# Substitutions in a nanobody modelled against a Microviridae nonstructural protein

The site considered here mixes oily side chains with small polar residues, acidic groups and loop backbone. A binder must cover the nonpolar surface without leaving polar groups stranded away from water. The target is a nonstructural protein from Microviridae sp., possibly a single domain of it, and the binder is a 118-residue nanobody (VHH). All structures and binding outcomes below are computational estimates, and none has been measured.

Target sequence: MKTILCSIFDIKSGVYTAPSAFMNDATAIRSATILRADPASPMYAHPEDYVLYKIGEFENTDCSITMETPPIPLGKFIEFKVPAAPTAVDPKNENDPRLEEAKS

Starting binder: QVQLVESGGGLVQAGGSLRLSCAASGSTFSIYSMGWYRQAPGKQRDFLAVIWSSGGTHYADSVKGRFTISRDNAKNTAYLQMNSLKVEDTAVYYCAARLDPFSVEKYWGQGTQVTVSS

Backbone model:
Amino acid sequence: MKTILCSIFDIKSGVYTAPSAFMNDATAIRSATILRADPASPMYAHPEDYVLYKIGEFENTDCSITMETPPIPLGKFIEFKVPAAPTAVDPKNENDPRLEEAKS
Amino acid sequence: QVQLVESGGGLVQAGGSLRLSCAASGSTFSIYSMGWYRQAPGKQRDFLAVIWSSGGTHYADSVKGRFTISRDNAKNTAYLQMNSLKVEDTAVYYCAARLDPFSVEKYWGQGTQVTVSS
Repeated sequence: MKTILCSIFDIKSGVYTAPSAFMNDATAIRSATILRADPASPMYAHPEDYVLYKIGEFENTDCSITMETPPIPLGKFIEFKVPAAPTAVDPKNENDPRLEEAKS
Repeated sequence: QVQLVESGGGLVQAGGSLRLSCAASGSTFSIYSMGWYRQAPGKQRDFLAVIWSSGGTHYADSVKGRFTISRDNAKNTAYLQMNSLKVEDTAVYYCAARLDPFSVEKYWGQGTQVTVSS
């Protein structure tokens, strides 16, 4: 099975994060949207400074990586829509029910 | 996986101060962002402060200027210095850790009770 590899570019520091694997572009963007909505994330505080890139693919049957050259921007974090800003809380649908998270 | 234990909670008079500690084990502390949250009975859990692995910080408006987050990577511990406490600060306080950059999952401590009396 192939997954895509994504990294976050920090415009201010000029570096990419360690990559993460996603099923497709949509799941990567969904995770970025969750990060943008999380007050503890730097992407919440400074969404204009971060860009999500697709940097390659990973094949789990042979542990091979195919690079995307150049990396493909999937979007700036400021462009990812947050369905409603969390009003004071974590999203309910991701965690322990006792946490009472805001909907995304 | 990282395991977190909060300490330093208790009863304090309004206007007083407390320092909470969050001791981490089971993983490399320096690569986590560390956050503090609180939950009053019947309320949702509120974000208070975060300190990223870079050392950068962010605070909720409700505590900015009164609370200070810090970390000591040599001791695998995050701290929340709480000054000028008010009765409305009464809650269970939780620390959380997240492995940036992409993890949306948080690892939580058990919580410590803070009670501010008038």

Numbering runs sequentially along each chain and follows no antibody convention. Each trial makes a substitution in the template, the best design up to that point, and is compared with it.

## Trial 1. V50F

Binder Val50, in CDR2, rests against target Ala40. V50F probably makes no difference to predicted binding, and the template stands. The phenyl ring meets target Pro42 in a shifted pose. Binder Trp52 gains contact with target Tyr50 but loses its hydrogen bond to the target Ala40 backbone, so gains and losses may cancel.

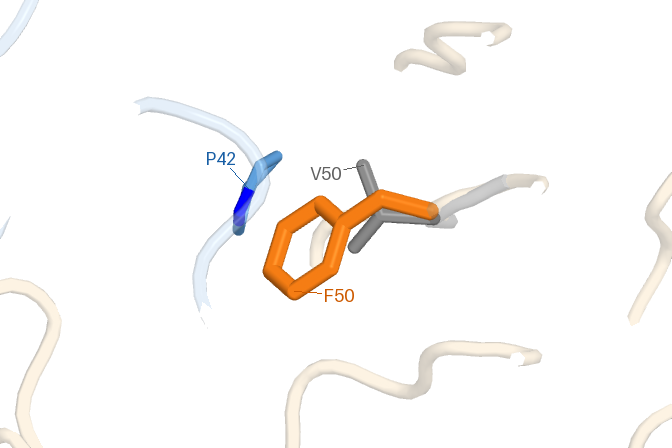
V50F beside target Pro42, with the old binder laid onto the new pose, the old side chain in gray, the new one in orange and target residues in blue. Each close-up shows one of several predicted models, with close polar atoms joined by dashes; the discussion ignores those that don't recur across predictions.

## Trial 2. S103G

Binder Ser103, in CDR3, only grazes target Leu35. Compared with the template, S103G produces equivalent predicted binding and is not retained. The variant cannot be placed reliably, but the result suggests that the serine contributes little.

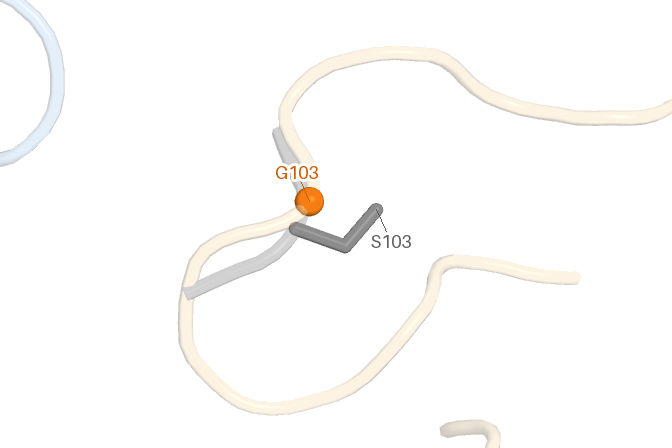
S103G, with no target residue near enough to be drawn.

## Trial 3. S103R

The same serine, at the edge of target Leu35, becomes arginine. Carrying S103R, the binder is expected to bind like the template, which is unchanged. The pose shifts and the arginine merely brushes target Pro19, Ser20 and Leu35, apparently finding no partner for its charge.

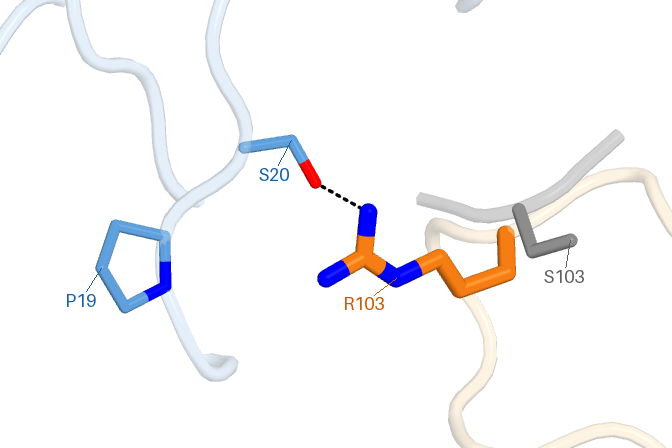
S103R with target Pro19 and Ser20.

## Trial 4. W52Q

Binder Trp52, in CDR2, donates a hydrogen bond to the target Ala40 backbone and lies against target Ser41 and Pro42. Versus the template, the W52Q variant is predicted to be an equally good binder, and it is not adopted. Its pose is too uncertain to show whether glutamine replaces any of these interactions.

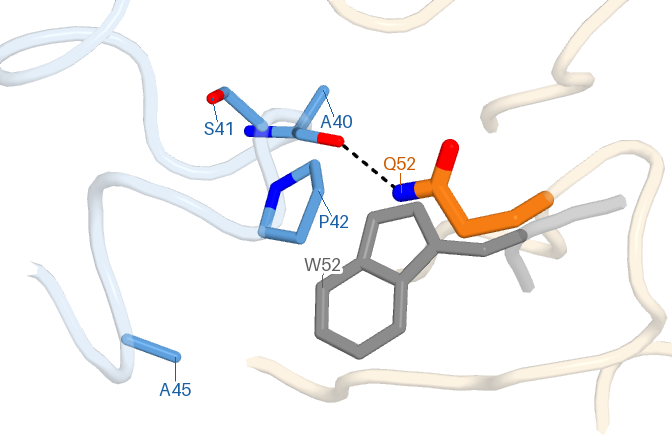
W52Q with target Ala40, Ser41, Pro42 and Ala45.

## Trial 5. R98T

Binder Arg98, in CDR3, forms a salt bridge with target Asp38. The R98T variant brings no predicted gain or loss, so arginine stays. No dependable pose emerges, although the outcome suggests that this salt bridge is dispensable.

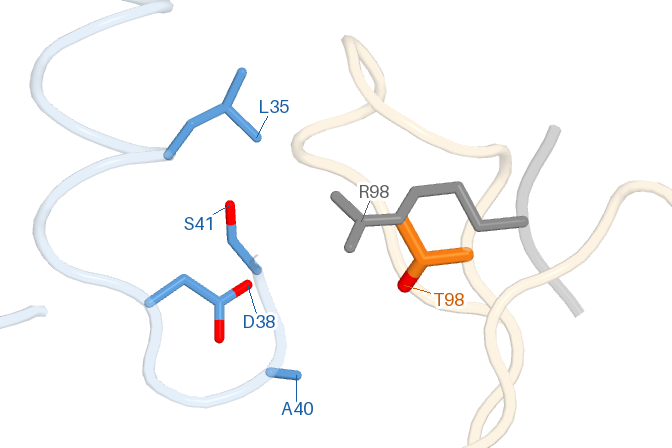
R98T with target Leu35, Asp38, Ala40 and Ser41.

## Trial 6. R98W

The arginine paired with target Asp38 is now exchanged for a large aromatic residue. R98W probably improves binding, by the prediction, and enters the template. The indole lies against target Ala40. As the pose shifts, binder Phe102 moves from target Cys6 and Ser7 toward the helical Ser31 and Ala32, and binder Pro101 trades target Thr17 for Leu35. Since threonine gave nothing, the benefit likely comes from the broad ring and the reseated loop, not simply from removing the charge.

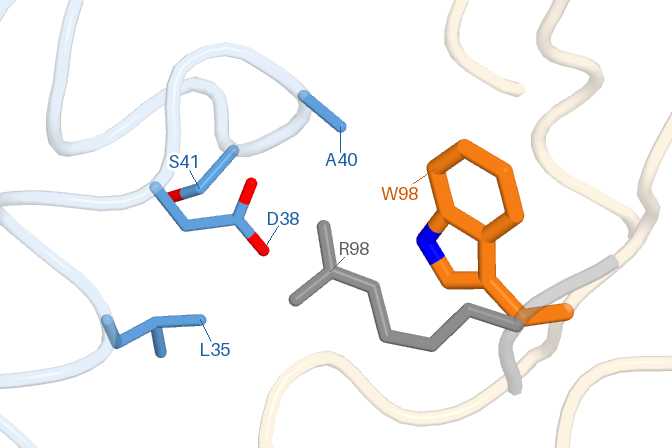
R98W with target Leu35, Asp38, Ala40 and Ser41.

## Trial 7. W52S

Binder Trp52 covers target Ala40, Ser41 and Pro42 and still bonds to the Ala40 backbone. W52S produces far looser predicted binding than the template and is discarded. No reliable pose is found. Serine is plausibly too short to cover this loop, though the neutral glutamine result in the earlier template suggests that the cost depends on the replacement or its context.

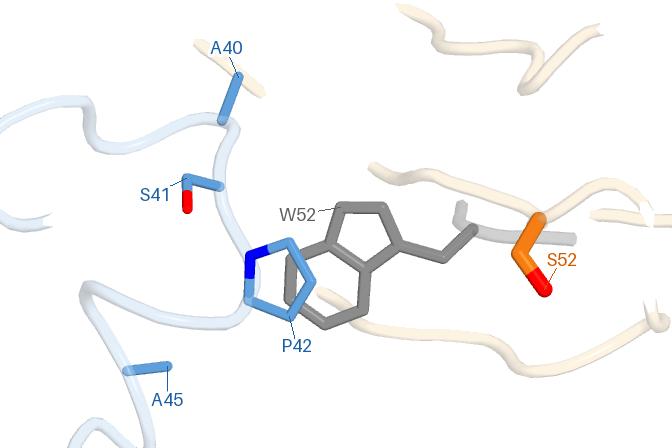
W52S with target Ala40, Ser41, Pro42 and Ala45.

## Trial 8. V104R

Binder Val104, in CDR3, now makes only glancing contact with target Asn93. Carrying V104R, the binder is predicted to bind better than the template, and the substitution is carried forward. Arginine lies against target Phe22, an aromatic surface that may suit its long chain and flat, charged tip. In the shifted pose, binder Lys106 pairs with target Asp38 and binder Pro101 returns to target Thr17, while binder His58 leaves target Tyr44 and Ala45.

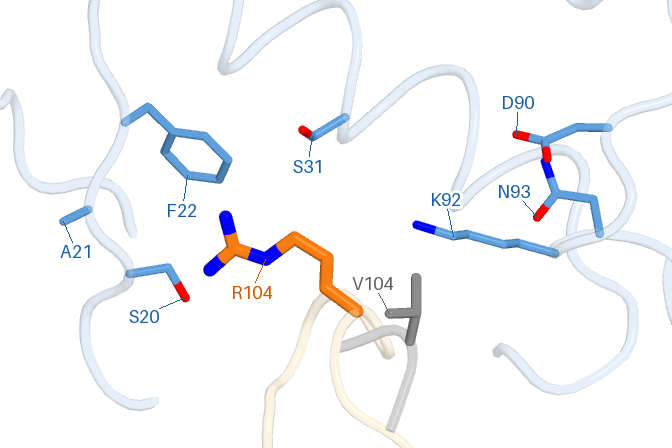
V104R with target Ser20, Ala21, Phe22, Ser31 and Asn93 among the residues drawn.

## Trial 9. R104I

Binder Arg104, lying against target Phe22, is replaced by isoleucine. Versus the template, the R104I variant is probably the weaker binder in the model, so arginine remains. Isoleucine holds no stable target contact, and the shifted pose loses the salt bridge from binder Lys106 to target Asp38. Like valine, it may lack the reach that Phe22 requires.

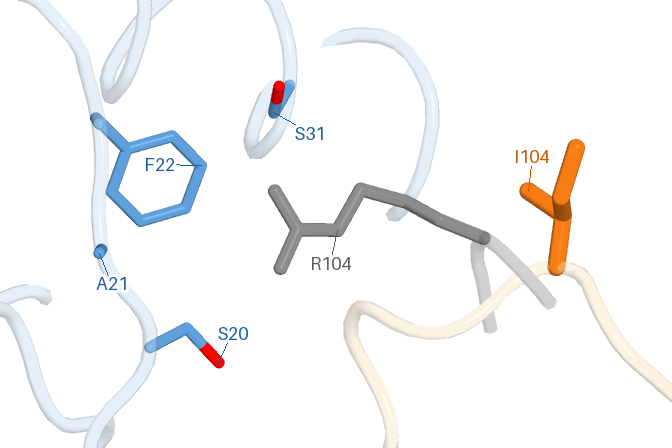
R104I with target Ser20, Ala21, Phe22 and Ser31.

## Trial 10. F102I

Binder Phe102, in CDR3, sits between target strand residues Ile8, Ser20, Phe22 and Leu52 and helix residues Ser31, Ala32 and Leu35. The F102I variant is dropped, being predicted to bind far worse. Its position on the target is unresolved. A smaller, branched side chain presumably cannot fill the space that the flat ring occupies.

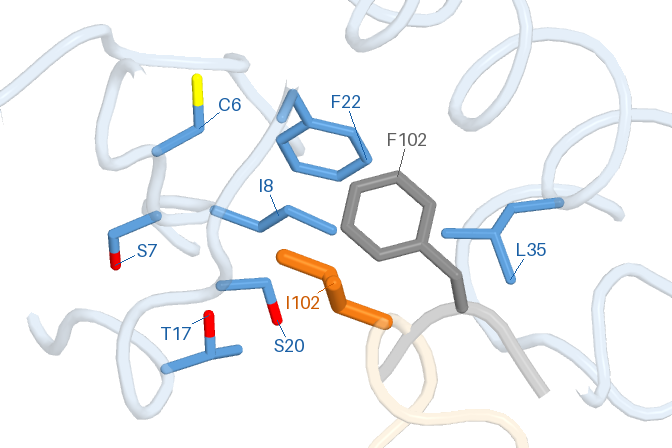
F102I with target Cys6, Ser7, Ile8, Thr17, Ser20, Phe22 and Leu35.

## Trial 11. S103N

Binder Ser103 lightly contacts target Leu35 and Asp38. S103N is predicted to improve binding greatly and joins the template. Asparagine rests against target Leu35 and hydrogen-bonds to target Asp38 and the Ala40 backbone. Its amide seems to have the length and polarity to satisfy groups that serine does not engage. The pose shifts, bringing binder His58 onto target Pro39 and Tyr44, and the gain comes despite loss of the salt bridge from binder Lys106 to target Asp38.

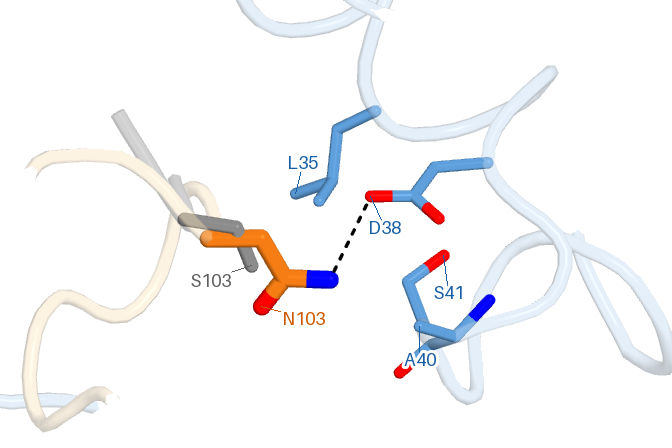
S103N with target Leu35, Asp38, Ala40 and Ser41.

## Trial 12. N103W

Binder Asn103, bonded to target Asp38 and the Ala40 backbone, becomes tryptophan. Compared with the template, N103W produces much looser computed binding and is set aside. The binder adopts a different pose, with the indole against target Leu35, Ala40, Ser41 and Pro42. This wider contact apparently cannot compensate for the amide's hydrogen bonds.

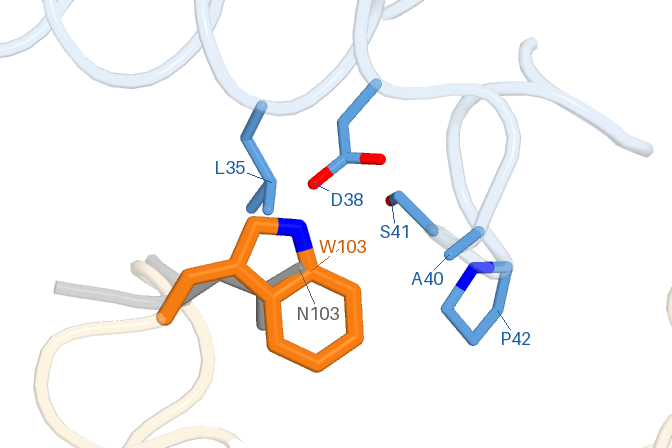
N103W with target Leu35, Asp38, Ala40, Ser41 and Pro42.

## Trial 13. N103L

Leucine, similar in size but nonpolar, replaces the same hydrogen-bonding asparagine. Carrying N103L, the binder is expected to bind far worse than the template, which keeps asparagine. Leucine touches target Leu35 and Ser41, and the pose slides so that binder Tyr37 meets target Ala40 while binder Phe47 and Val50 leave it. The comparison suggests that polar chemistry matters here more than volume.

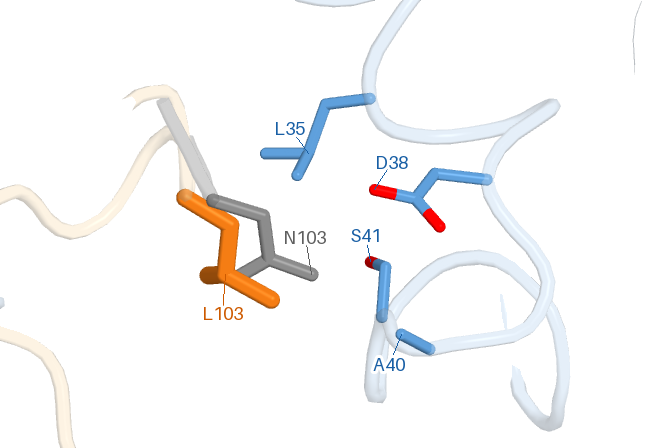
N103L with target Leu35, Asp38, Ala40 and Ser41.

## Trial 14. W52L

Binder Trp52 again spans target Ala40 to Pro42, with its backbone hydrogen bond intact. Versus the template, the W52L variant is predicted to be the weaker binder and is not kept. Leucine retains only target Pro42. In the shifted pose, binder Asn103 also loses its bond to the target Ala40 backbone, and binder His58 leaves target Pro39 and Tyr44. The indole may therefore help align its neighbours in this template.

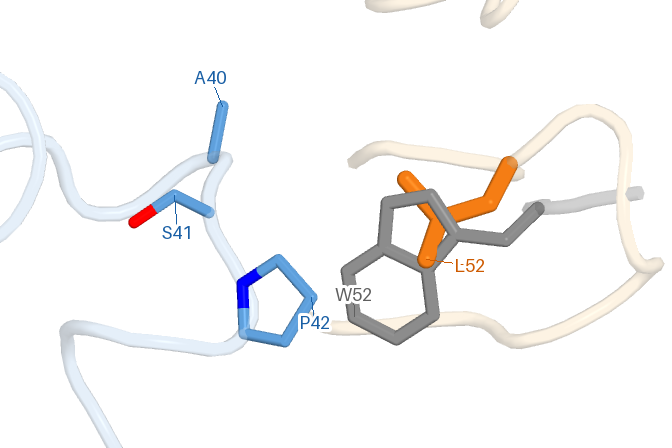
W52L with target Ala40, Ser41 and Pro42.

## Trial 15. D100G

Binder Asp100, in CDR3, just skims target Ser20. The D100G variant is rejected, with far poorer predicted binding. Glycine makes no lasting contact, and the shift separates binder Pro101 from target Thr17 and binder Phe102 from target Ala32. The aspartate's slight contact does not explain so large an effect; glycine may leave the loop too flexible.

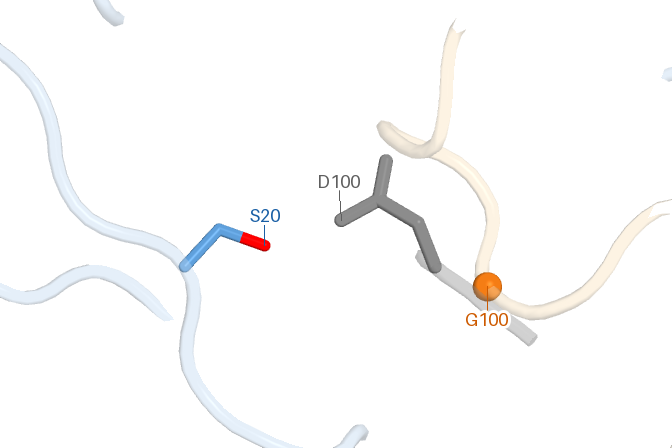
D100G with target Ser20.

## Trial 16. R104L

Leucine takes the place of binder Arg104, which lies against target Phe22. R104L is expected to impair binding severely, and arginine is retained. Leucine only brushes target Pro97, and the shifted binder Asn103 loses its bond to the target Ala40 backbone. As with valine and isoleucine, a shorter aliphatic chain seems a poor match for this position.

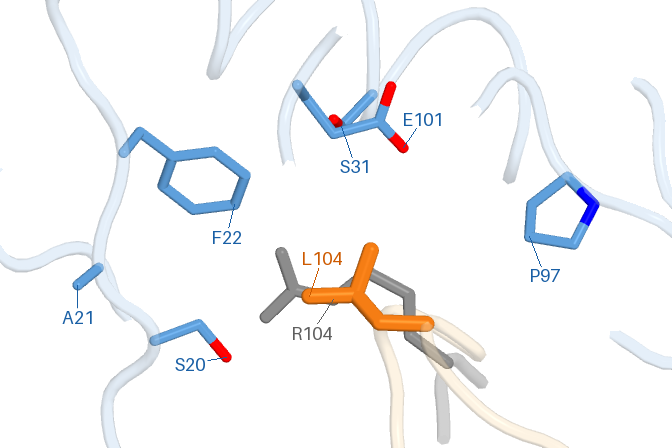
R104L with target Ser20, Ala21, Phe22, Ser31, Pro97 and Glu101.

## Trial 17. P101S

Binder Pro101, in CDR3, rests against target Thr17. Compared with the template, P101S produces far looser predicted binding and is not carried forward. Serine still touches target Thr17, but the pose shifts and binder His58 leaves target Pro39 and Tyr44. The local contact offers no explanation, so proline's restraint of the loop backbone may be what matters.

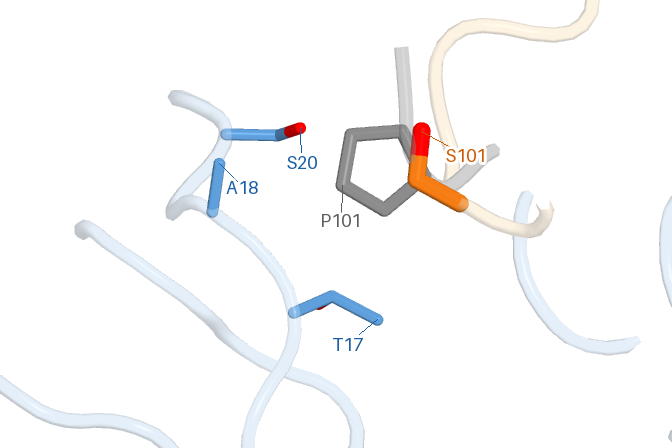
P101S with target Thr17, Ala18 and Ser20.

## Trial 18. F102T

Binder Phe102, lodged between the target's strands and helix, becomes threonine. Carrying F102T, the binder is predicted to bind far worse than the template, so phenylalanine stays. Threonine reaches only target Leu35. As the pose shifts, binder Asn103 loses target Leu35 and the Ala40 backbone, and binder Arg104 loses target Phe22. The ring appears to anchor this whole segment.

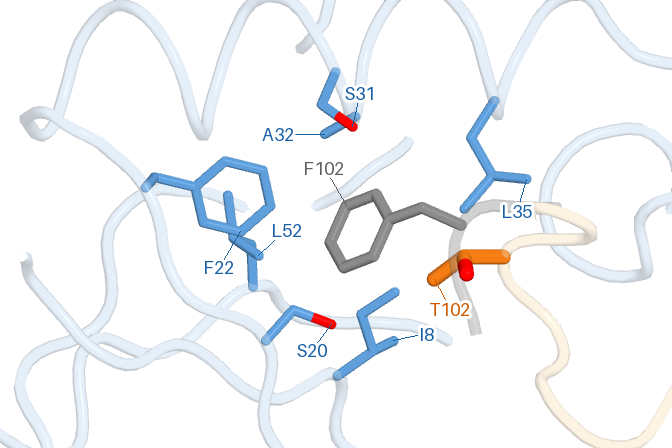
F102T with target Ile8, Ser20, Phe22, Ser31, Ala32, Leu35 and Leu52.

## The resulting design

The best design carries R98W + S103N + V104R. It is predicted to bind far better than the starting nanobody, and its interface is modelled with confidence.

Final binder: QVQLVESGGGLVQAGGSLRLSCAASGSTFSIYSMGWYRQAPGKQRDFLAVIWSSGGTHYADSVKGRFTISRDNAKNTAYLQMNSLKVEDTAVYYCAAWLDPFNREKYWGQGTQVTVSS

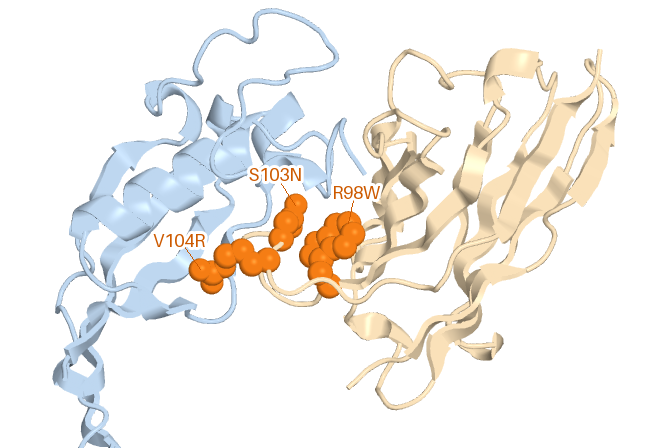
The whole final complex, with the target in pale blue, the binder in pale orange and the side chains that differ from the start as orange spheres.

## What the predictions favor

The predictions favor an aromatic anchor at binder position 102, filling the largely nonpolar pocket around target Ile8, Phe22, Leu35 and Leu52. Beside it, position 103 favors a compact amide that hydrogen-bonds to target Asp38 and the Ala40 backbone, and position 104 favors arginine's reach to target Phe22. Binder Asp100 and Pro101 are best preserved, possibly because they shape this loop.

The target loop from Pro39 to Pro42 favors broad rings, with binder Trp98 against Ala40 and binder Trp52 supplying both cover and a backbone hydrogen bond. Binder Phe47, Val50 and His58 border this patch, while binder Lys106 and Trp108 touch target Glu100; of these only position 50 was varied, without predicted benefit.

The models argue against smaller side chains at binder position 102, serine or leucine at 52, hydrophobic replacements at 103, branched aliphatic residues at 104, and glycine at 100 or serine at 101. A salt bridge to target Asp38 appears unnecessary, since the best predicted design engages that residue through a neutral amide.